A glutamate stands out from a helix of the target, a stress-response A/B barrel domain-containing protein, with an alanine and a proline on the preceding turns. An 89-residue minibinder lays its second and third helices against this patch.

Target sequence: MAPVTRFAAFKYKPGTTNEQKRASLDGLIKLYEDNAHMVDVGPRGGANNSTEGFDKGFDVVFTVVFKSKAHRDEFVPDPAHLAYKESIMSIVEDVIVYDYEEGVFGY

Starting binder: ELSKEEREKLLKEANKEIDALKELYVILGENATLKDVEEIQKKRNEMLFKYAKAARESPEILAKMEEFIALGGIFHEIAKAAEERAAKQ

This is the structural model for those sequences.
């Protein structure tokens, strides 16, 4: 079964403190630790340090490799994932999420 | 893994907490302060994480979490209004 890679990026609201950012990061790490049976790799990520002006204002990125499409589909409605998403809404202005299979472009 | 009795107890607690939050949103509504919003966000987070593990084993608790998350739209409107009122001062 083909792995599925999730790419996610957060754009923090103005005024979000470093303490809030750390808590959201720790929460994300715990979320994937508690769901390690679904995951091959990650979360891996870091704060944006791009200098070319193409970051669209996004602050941090994370990647995760799910073991399969079925595991990604199990993760999406998982109550811990829903709780995490709701918990960060007070500090996140915008989110990008793409899910893809490595090497599959359709062209 | 939770017993049937433990699941029923948690469901009763979840129903009470959801009802309490619904009442709080009605009471505060257009009068919520930024401090009210912060306290409510903390309570919302505590509830979500408290019941998330049980929700994996109980469709009824999962449905309650989903009901609570759906109420989040009302909370986010209350929070936005409080921020706008504070910015005008």

All structures and outcomes here are computed from models of the interface, not measured. Each variant is built on the baseline, the best design so far, and compared with it. Replaced residues always belong to the binder, and the residues they touch to the target.

Q: Phe49 rests on target Ala83, Tyr84 and Ser87, while His76 hydrogen-bonds to Glu86 and touches Met89. Does F49W with H76R help or hurt?

A: It helps in the prediction, and both replacements enter the baseline. Trp49 reaches Lys30, Leu31, Ala80 and Tyr84, while Arg76 keeps Met89 and forms a salt bridge with Glu86. Binder Gln41 and Leu62 lose their contacts. The broader ring, the charge pair or both could explain the gain.

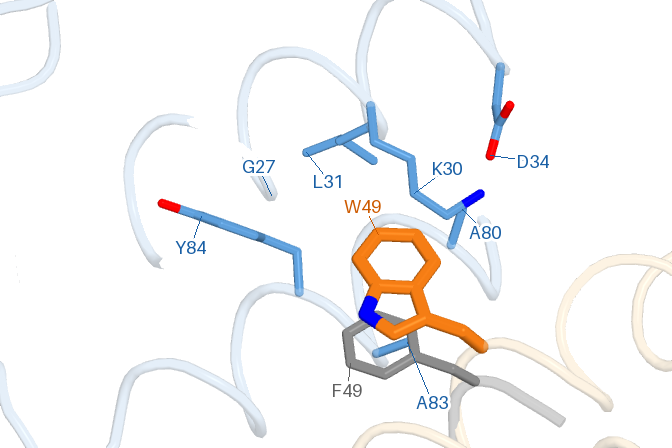
F49W near target Lys30, Leu31, Ala80 and Tyr84, with the old side chain gray, the new one orange and target residues blue. Here and below, any dashes link polar atoms that lie close in one sampled model; the description keeps to bonds found in a majority of the models.

Q: Asn45, on the second helix, touches target Ser87. Is the N45I variant a stronger binder?

A: Yes, it is predicted to be stronger, and it becomes the baseline. Ile45 meets both Glu86 and Ser87, and binder Arg44 gains packing against Glu86. The branched hydrocarbon probably covers the glutamate's carbon stem better than a polar amide does.

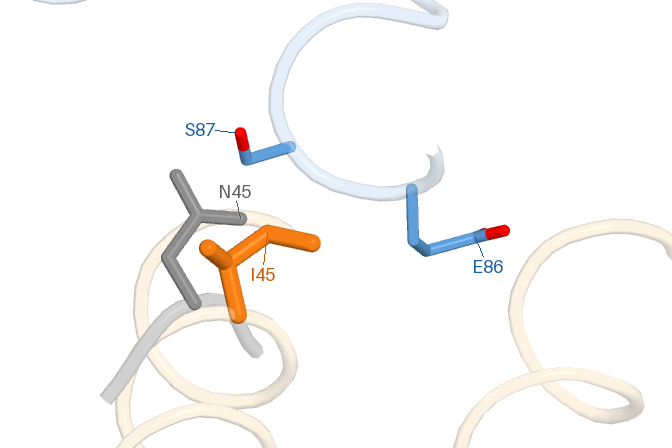
N45I beside target Glu86 and Ser87.

Q: Leu48 touches target Ala83 and Glu86, and Trp49 spans Lys30, Leu31, Ala80, Ala83 and Tyr84, while Asn15 and Glu66 have no lasting contacts. Is the variant with N15D, L48I, W49Y and E66K a poorer binder than the baseline?

A: No, it is modelled as a better binder, and all four carry forward. Ile48 keeps the same partners, and Tyr49 lies on Ala83 and Ser87, hydrogen-bonding to the serine. Lys66 only grazes Leu82, and Asp15 stays uninvolved. Binder Leu62 and Met65 pick up target Pro79 and Ala83 respectively, while binder Ala52 leaves Ala80. The hydrogen bond may contribute, but no replacement is tested alone.

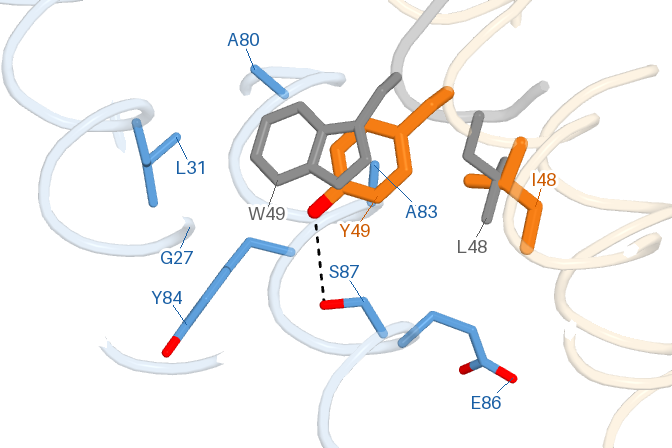
W49Y and L48I with target Ala83, Tyr84, Glu86 and Ser87.

Q: Tyr49 contacts target Ala83 and Ser87, Ala52 and Leu62 touch Pro79, and Arg76 pairs with Glu86. Briefly, what do Y49N, A52L, L62F and R76I do to binding?

A: They greatly impair predicted binding, so the baseline stays. No reliable arrangement of the complex emerges. Losing a ring and a salt bridge while crowding target Pro79 offers several possible causes.

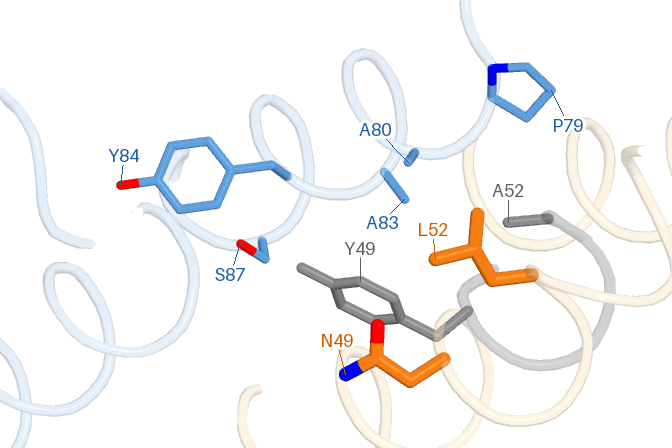
A52L and Y49N near target Pro79, Ala83 and Ser87.

Q: Ala52, Ala55 and Met65 surround target Pro79, Met65 also reaches Leu82 and Ala83, and Ile69 leans on Glu86. Plainly, does combining A52I, A55R, M65E and I69Y help or harm binding?

A: It severely harms computed binding and is dropped. The binder's placement becomes uncertain. Added bulk and charge may be hard to fit into this largely nonpolar contact.

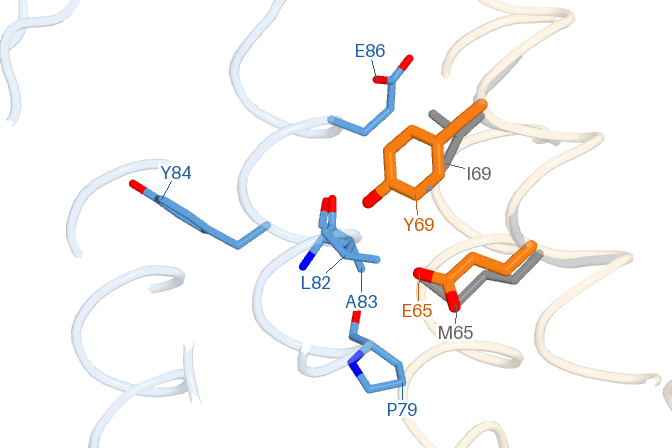
I69Y and M65E with target Pro79, Leu82, Ala83 and Glu86.

Q: Tyr49 lies on target Ala83 and Ser87, and Ala52, Ala55 and Leu62 meet Pro79. Would Y49R, A52M, A55G and L62F together count as affinity maturation?

A: No, predicted affinity erodes sharply, and the baseline stands. The model settles on no convincing complex, perhaps because the aromatic ring disappears just as the pocket for the target proline is reshaped.

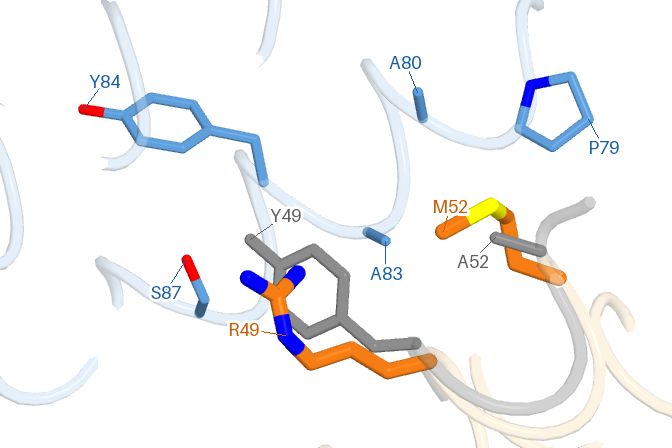
A52M and Y49R beside target Pro79, Ala83 and Ser87.

Q: The binder's Glu83, on its third helix, has no consistent target contact. Does E83K help or hurt?

A: Neither, by prediction, and the baseline is unchanged. The lysine also finds no steady partner, which probably explains why reversing the charge matters so little.

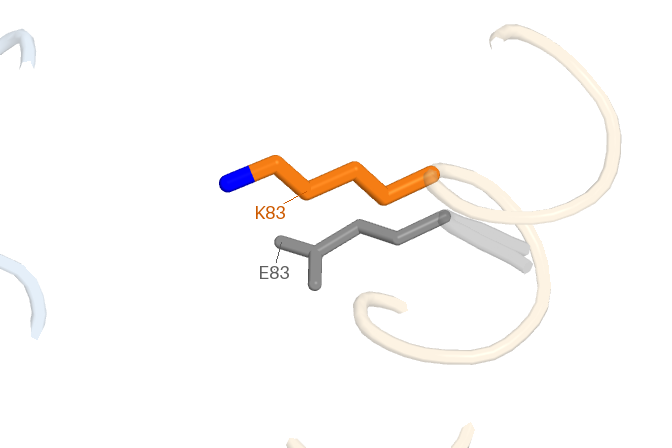
E83K, with no target residue near enough to draw.

Q: Ile69, on the third helix, sits against target Glu86. Is the I69Q variant a stronger binder?

A: No, it is predicted to be far weaker and is set aside. This replacement alone leaves the binding geometry unresolved. The position seems to need a nonpolar side chain, plausibly to cover the glutamate's stem.

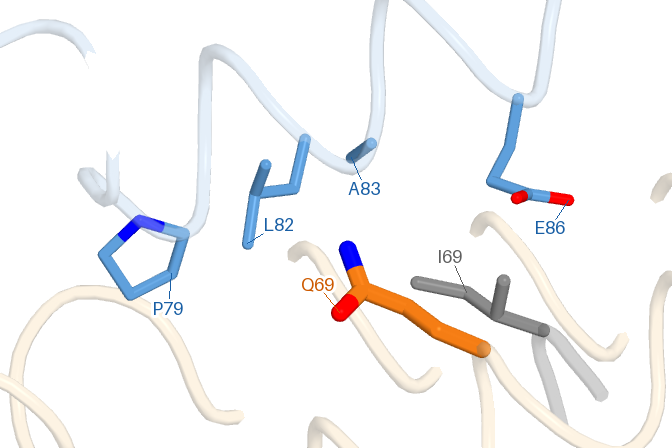
I69Q near target Leu82, Ala83 and Glu86.

Q: Tyr49 touches target Ala83 and hydrogen-bonds to Ser87, and Ala52 touches Pro79. Is the variant with Y49Q and A52G a poorer binder than the baseline?

A: Yes, much poorer in the model, and it is not kept. Its contacts cannot be assigned with confidence. Both replacements remove packing surface, and glycine may also loosen the helix.

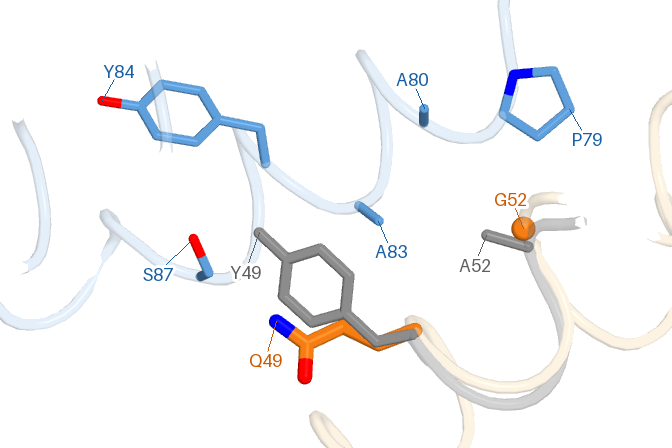
Y49Q and A52G with target Pro79, Ala83 and Ser87.

Q: Leu62 contacts target Pro79, and Arg76 forms a salt bridge with Glu86. In brief, how do L62M and R76I affect binding?

A: They impair predicted binding, so neither is retained. Met62 still meets Pro79, but Ile76 merely brushes Met89, and binder Ile69 loses Glu86. The missing salt bridge is a likely cause, although the two replacements are not separated.

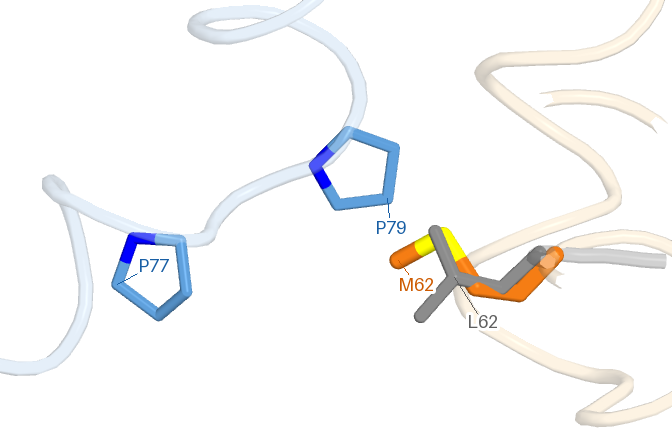
L62M beside target Pro77 and Pro79.

Q: Arg44 lies along target Glu86 and pairs with its charge, while Leu62 touches Pro79. Put simply, do R44F and L62I help or harm binding?

A: They do great harm to modelled binding, and the baseline holds. No trustworthy complex results. Phenylalanine cannot supply the salt bridge, and isoleucine's different branching may fit the proline less well.

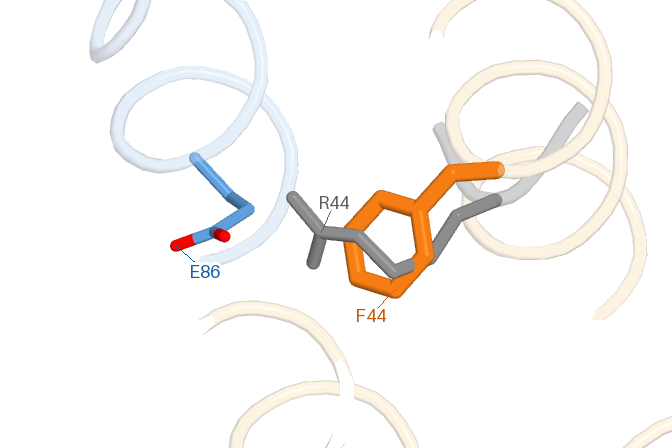
R44F next to target Glu86.

Q: Met65 nestles against target Pro79, Leu82 and Ala83. Would M65W be considered an affinity-maturing replacement?

A: No, expected affinity falls steeply, and methionine stays. The binder has no well-defined position on the target. A rigid double ring is probably too large for a space that suits a slender, flexible chain.

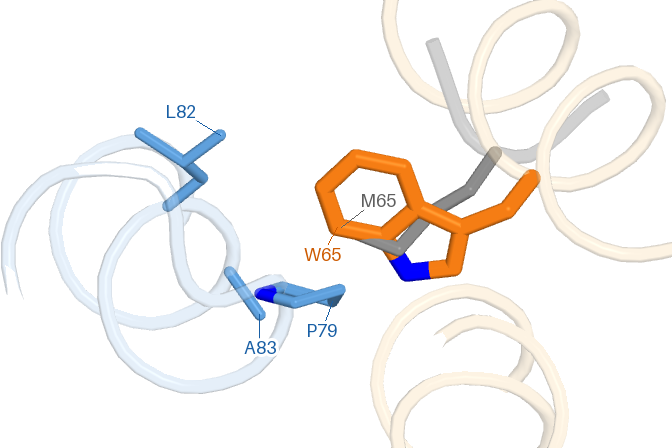
M65W among target Pro79, Leu82 and Ala83.

Q: Ala52 meets target Pro79, and Ile69 meets Glu86. Does A52Y with I69K help or hurt?

A: It hurts badly in the prediction and is discarded, with no dependable contacts to inspect. Tyrosine may crowd the proline. Lysine might seem a natural partner for glutamate, but like glutamine it removes the branched nonpolar surface at binder position 69.

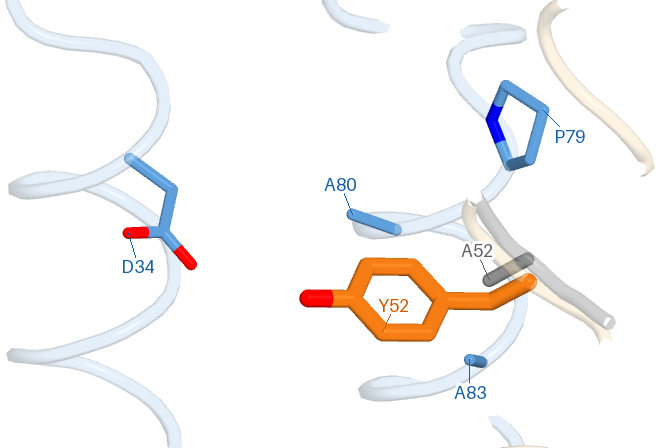
A52Y near target Asp34, Pro79, Ala80 and Ala83.

Q: Gly73, in the third helix, makes no persistent contact with the target. Is the G73P variant a stronger binder?

A: Yes, it is computed to be stronger and becomes the baseline. Pro73 has no regular partner either, so contacts do not explain the gain. Proline often disrupts helices, but here it might hold the backbone in a useful shape.

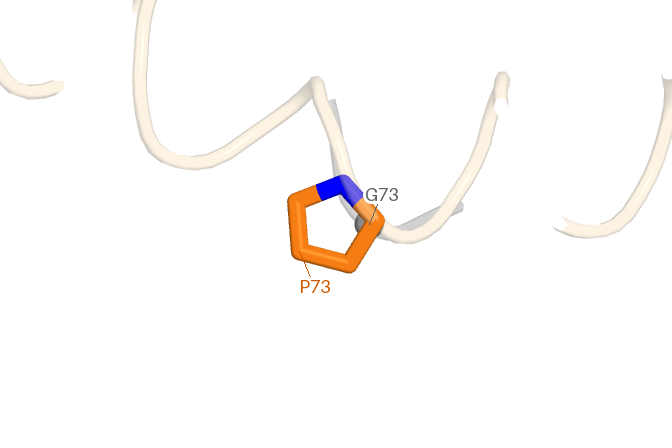
G73P, with no target residue within drawing range.

Q: Binder Phe68, Ile74 and Glu83, all on the third helix, lack stable target contacts. Is the variant with F68I, I74L and E83K a poorer binder than the baseline?

A: No, it is predicted to bind better, and all three are adopted. None of the new side chains steadily engages the target. Binder Ile69 gains target Leu82, binder Met65 loses it, and binder Tyr49 gives up its hydrogen bond to Ser87. These shifts offer no clear explanation. E83K alone is neutral on an earlier baseline, so repacking by the other two is one possibility.

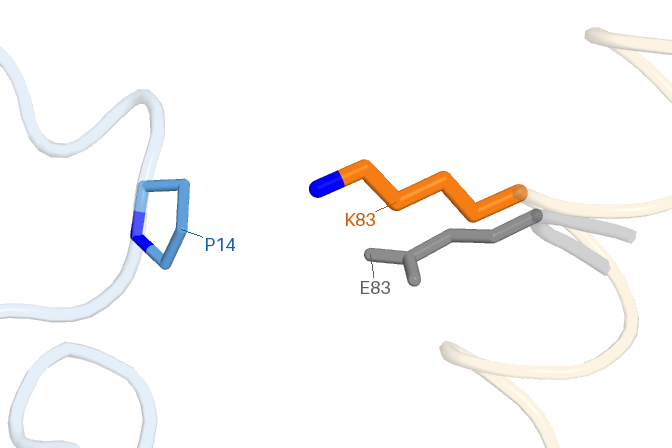
E83K with target Pro14.

Q: Ala55, Arg56 and Met65 all touch target Pro79. Arg56 also hydrogen-bonds to Asn35 and pairs with Asp78, and Met65 reaches Ala83. Plainly, do A55Y, R56Y and M65S help or harm binding?

A: They harm predicted binding greatly and are left behind. How this variant would dock is unclear. It removes a salt bridge, enlarges one side chain by the proline and shrinks another, and any of these could be responsible.

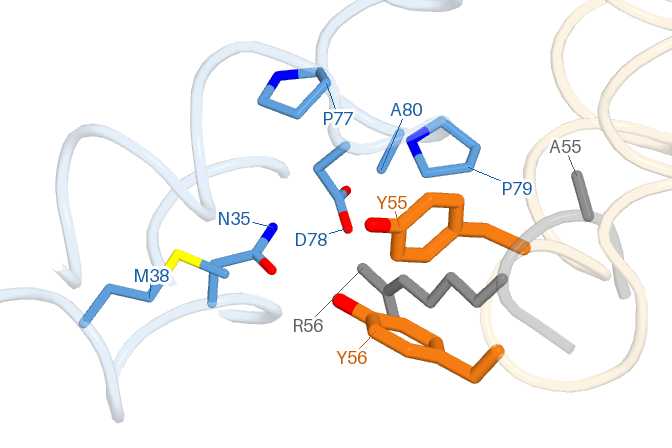
R56Y and A55Y near target Asn35, Asp78 and Pro79.

Q: Arg44 both leans on target Glu86 and forms a salt bridge with it, while Ile45 touches Glu86 and Ser87. Would R44K with I45L mature affinity?

A: No, computed affinity erodes, and the baseline remains. Leu45 keeps both partners, while Lys44 keeps the salt bridge but loses the packing. Shape seems to matter alongside charge, though either replacement could be the cause.

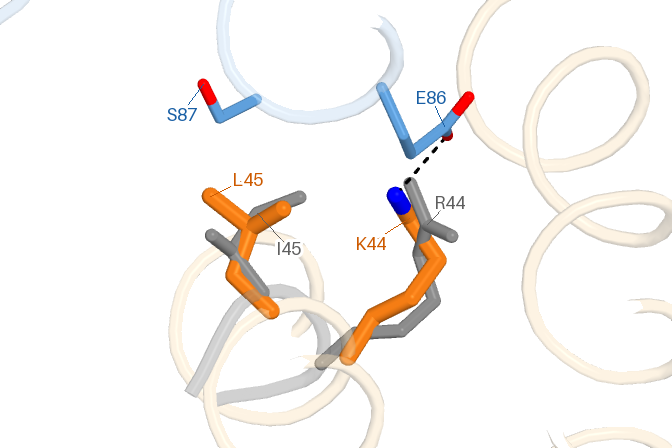
I45L and R44K beside target Glu86 and Ser87.

The best design overall carries N15D, N45I, L48I, F49Y, E66K, F68I, G73P, I74L, H76R and E83K. It is predicted to bind far better than the starting binder, through a confidently modelled interface.

Final binder: ELSKEEREKLLKEADKEIDALKELYVILGENATLKDVEEIQKKRIEMIYKYAKAARESPEILAKMKEIIALGPLFREIAKAAKERAAKQ

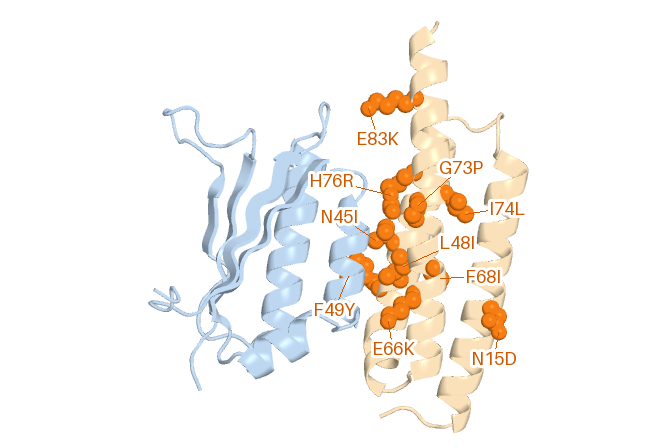
The whole final complex, with the target pale blue, the binder pale orange and side chains that differ from the start as orange spheres.

The predictions favor a binder that surrounds target Glu86, with arginines at positions 44 and 76 for its charge and isoleucines at 45, 48 and 69 for nonpolar packing. They favor an aromatic ring at binder position 49, here a tyrosine over target Ala83 and Ser87, whose hydrogen bond appears dispensable. Around target Pro79 they favor the binder's small Ala52 and Ala55 and nonpolar Leu62 and Met65, with binder Arg56 reaching target Asn35 and Asp78. Proline at binder position 73 helps without steady contact.

The clearest things to avoid in the binder are tryptophan at 65 and glutamine at 69, each predicted to be very costly alone. Replacing the interface arginines, removing the ring at 49 and resizing the alanines also look unfavorable, although that evidence comes only from combined replacements.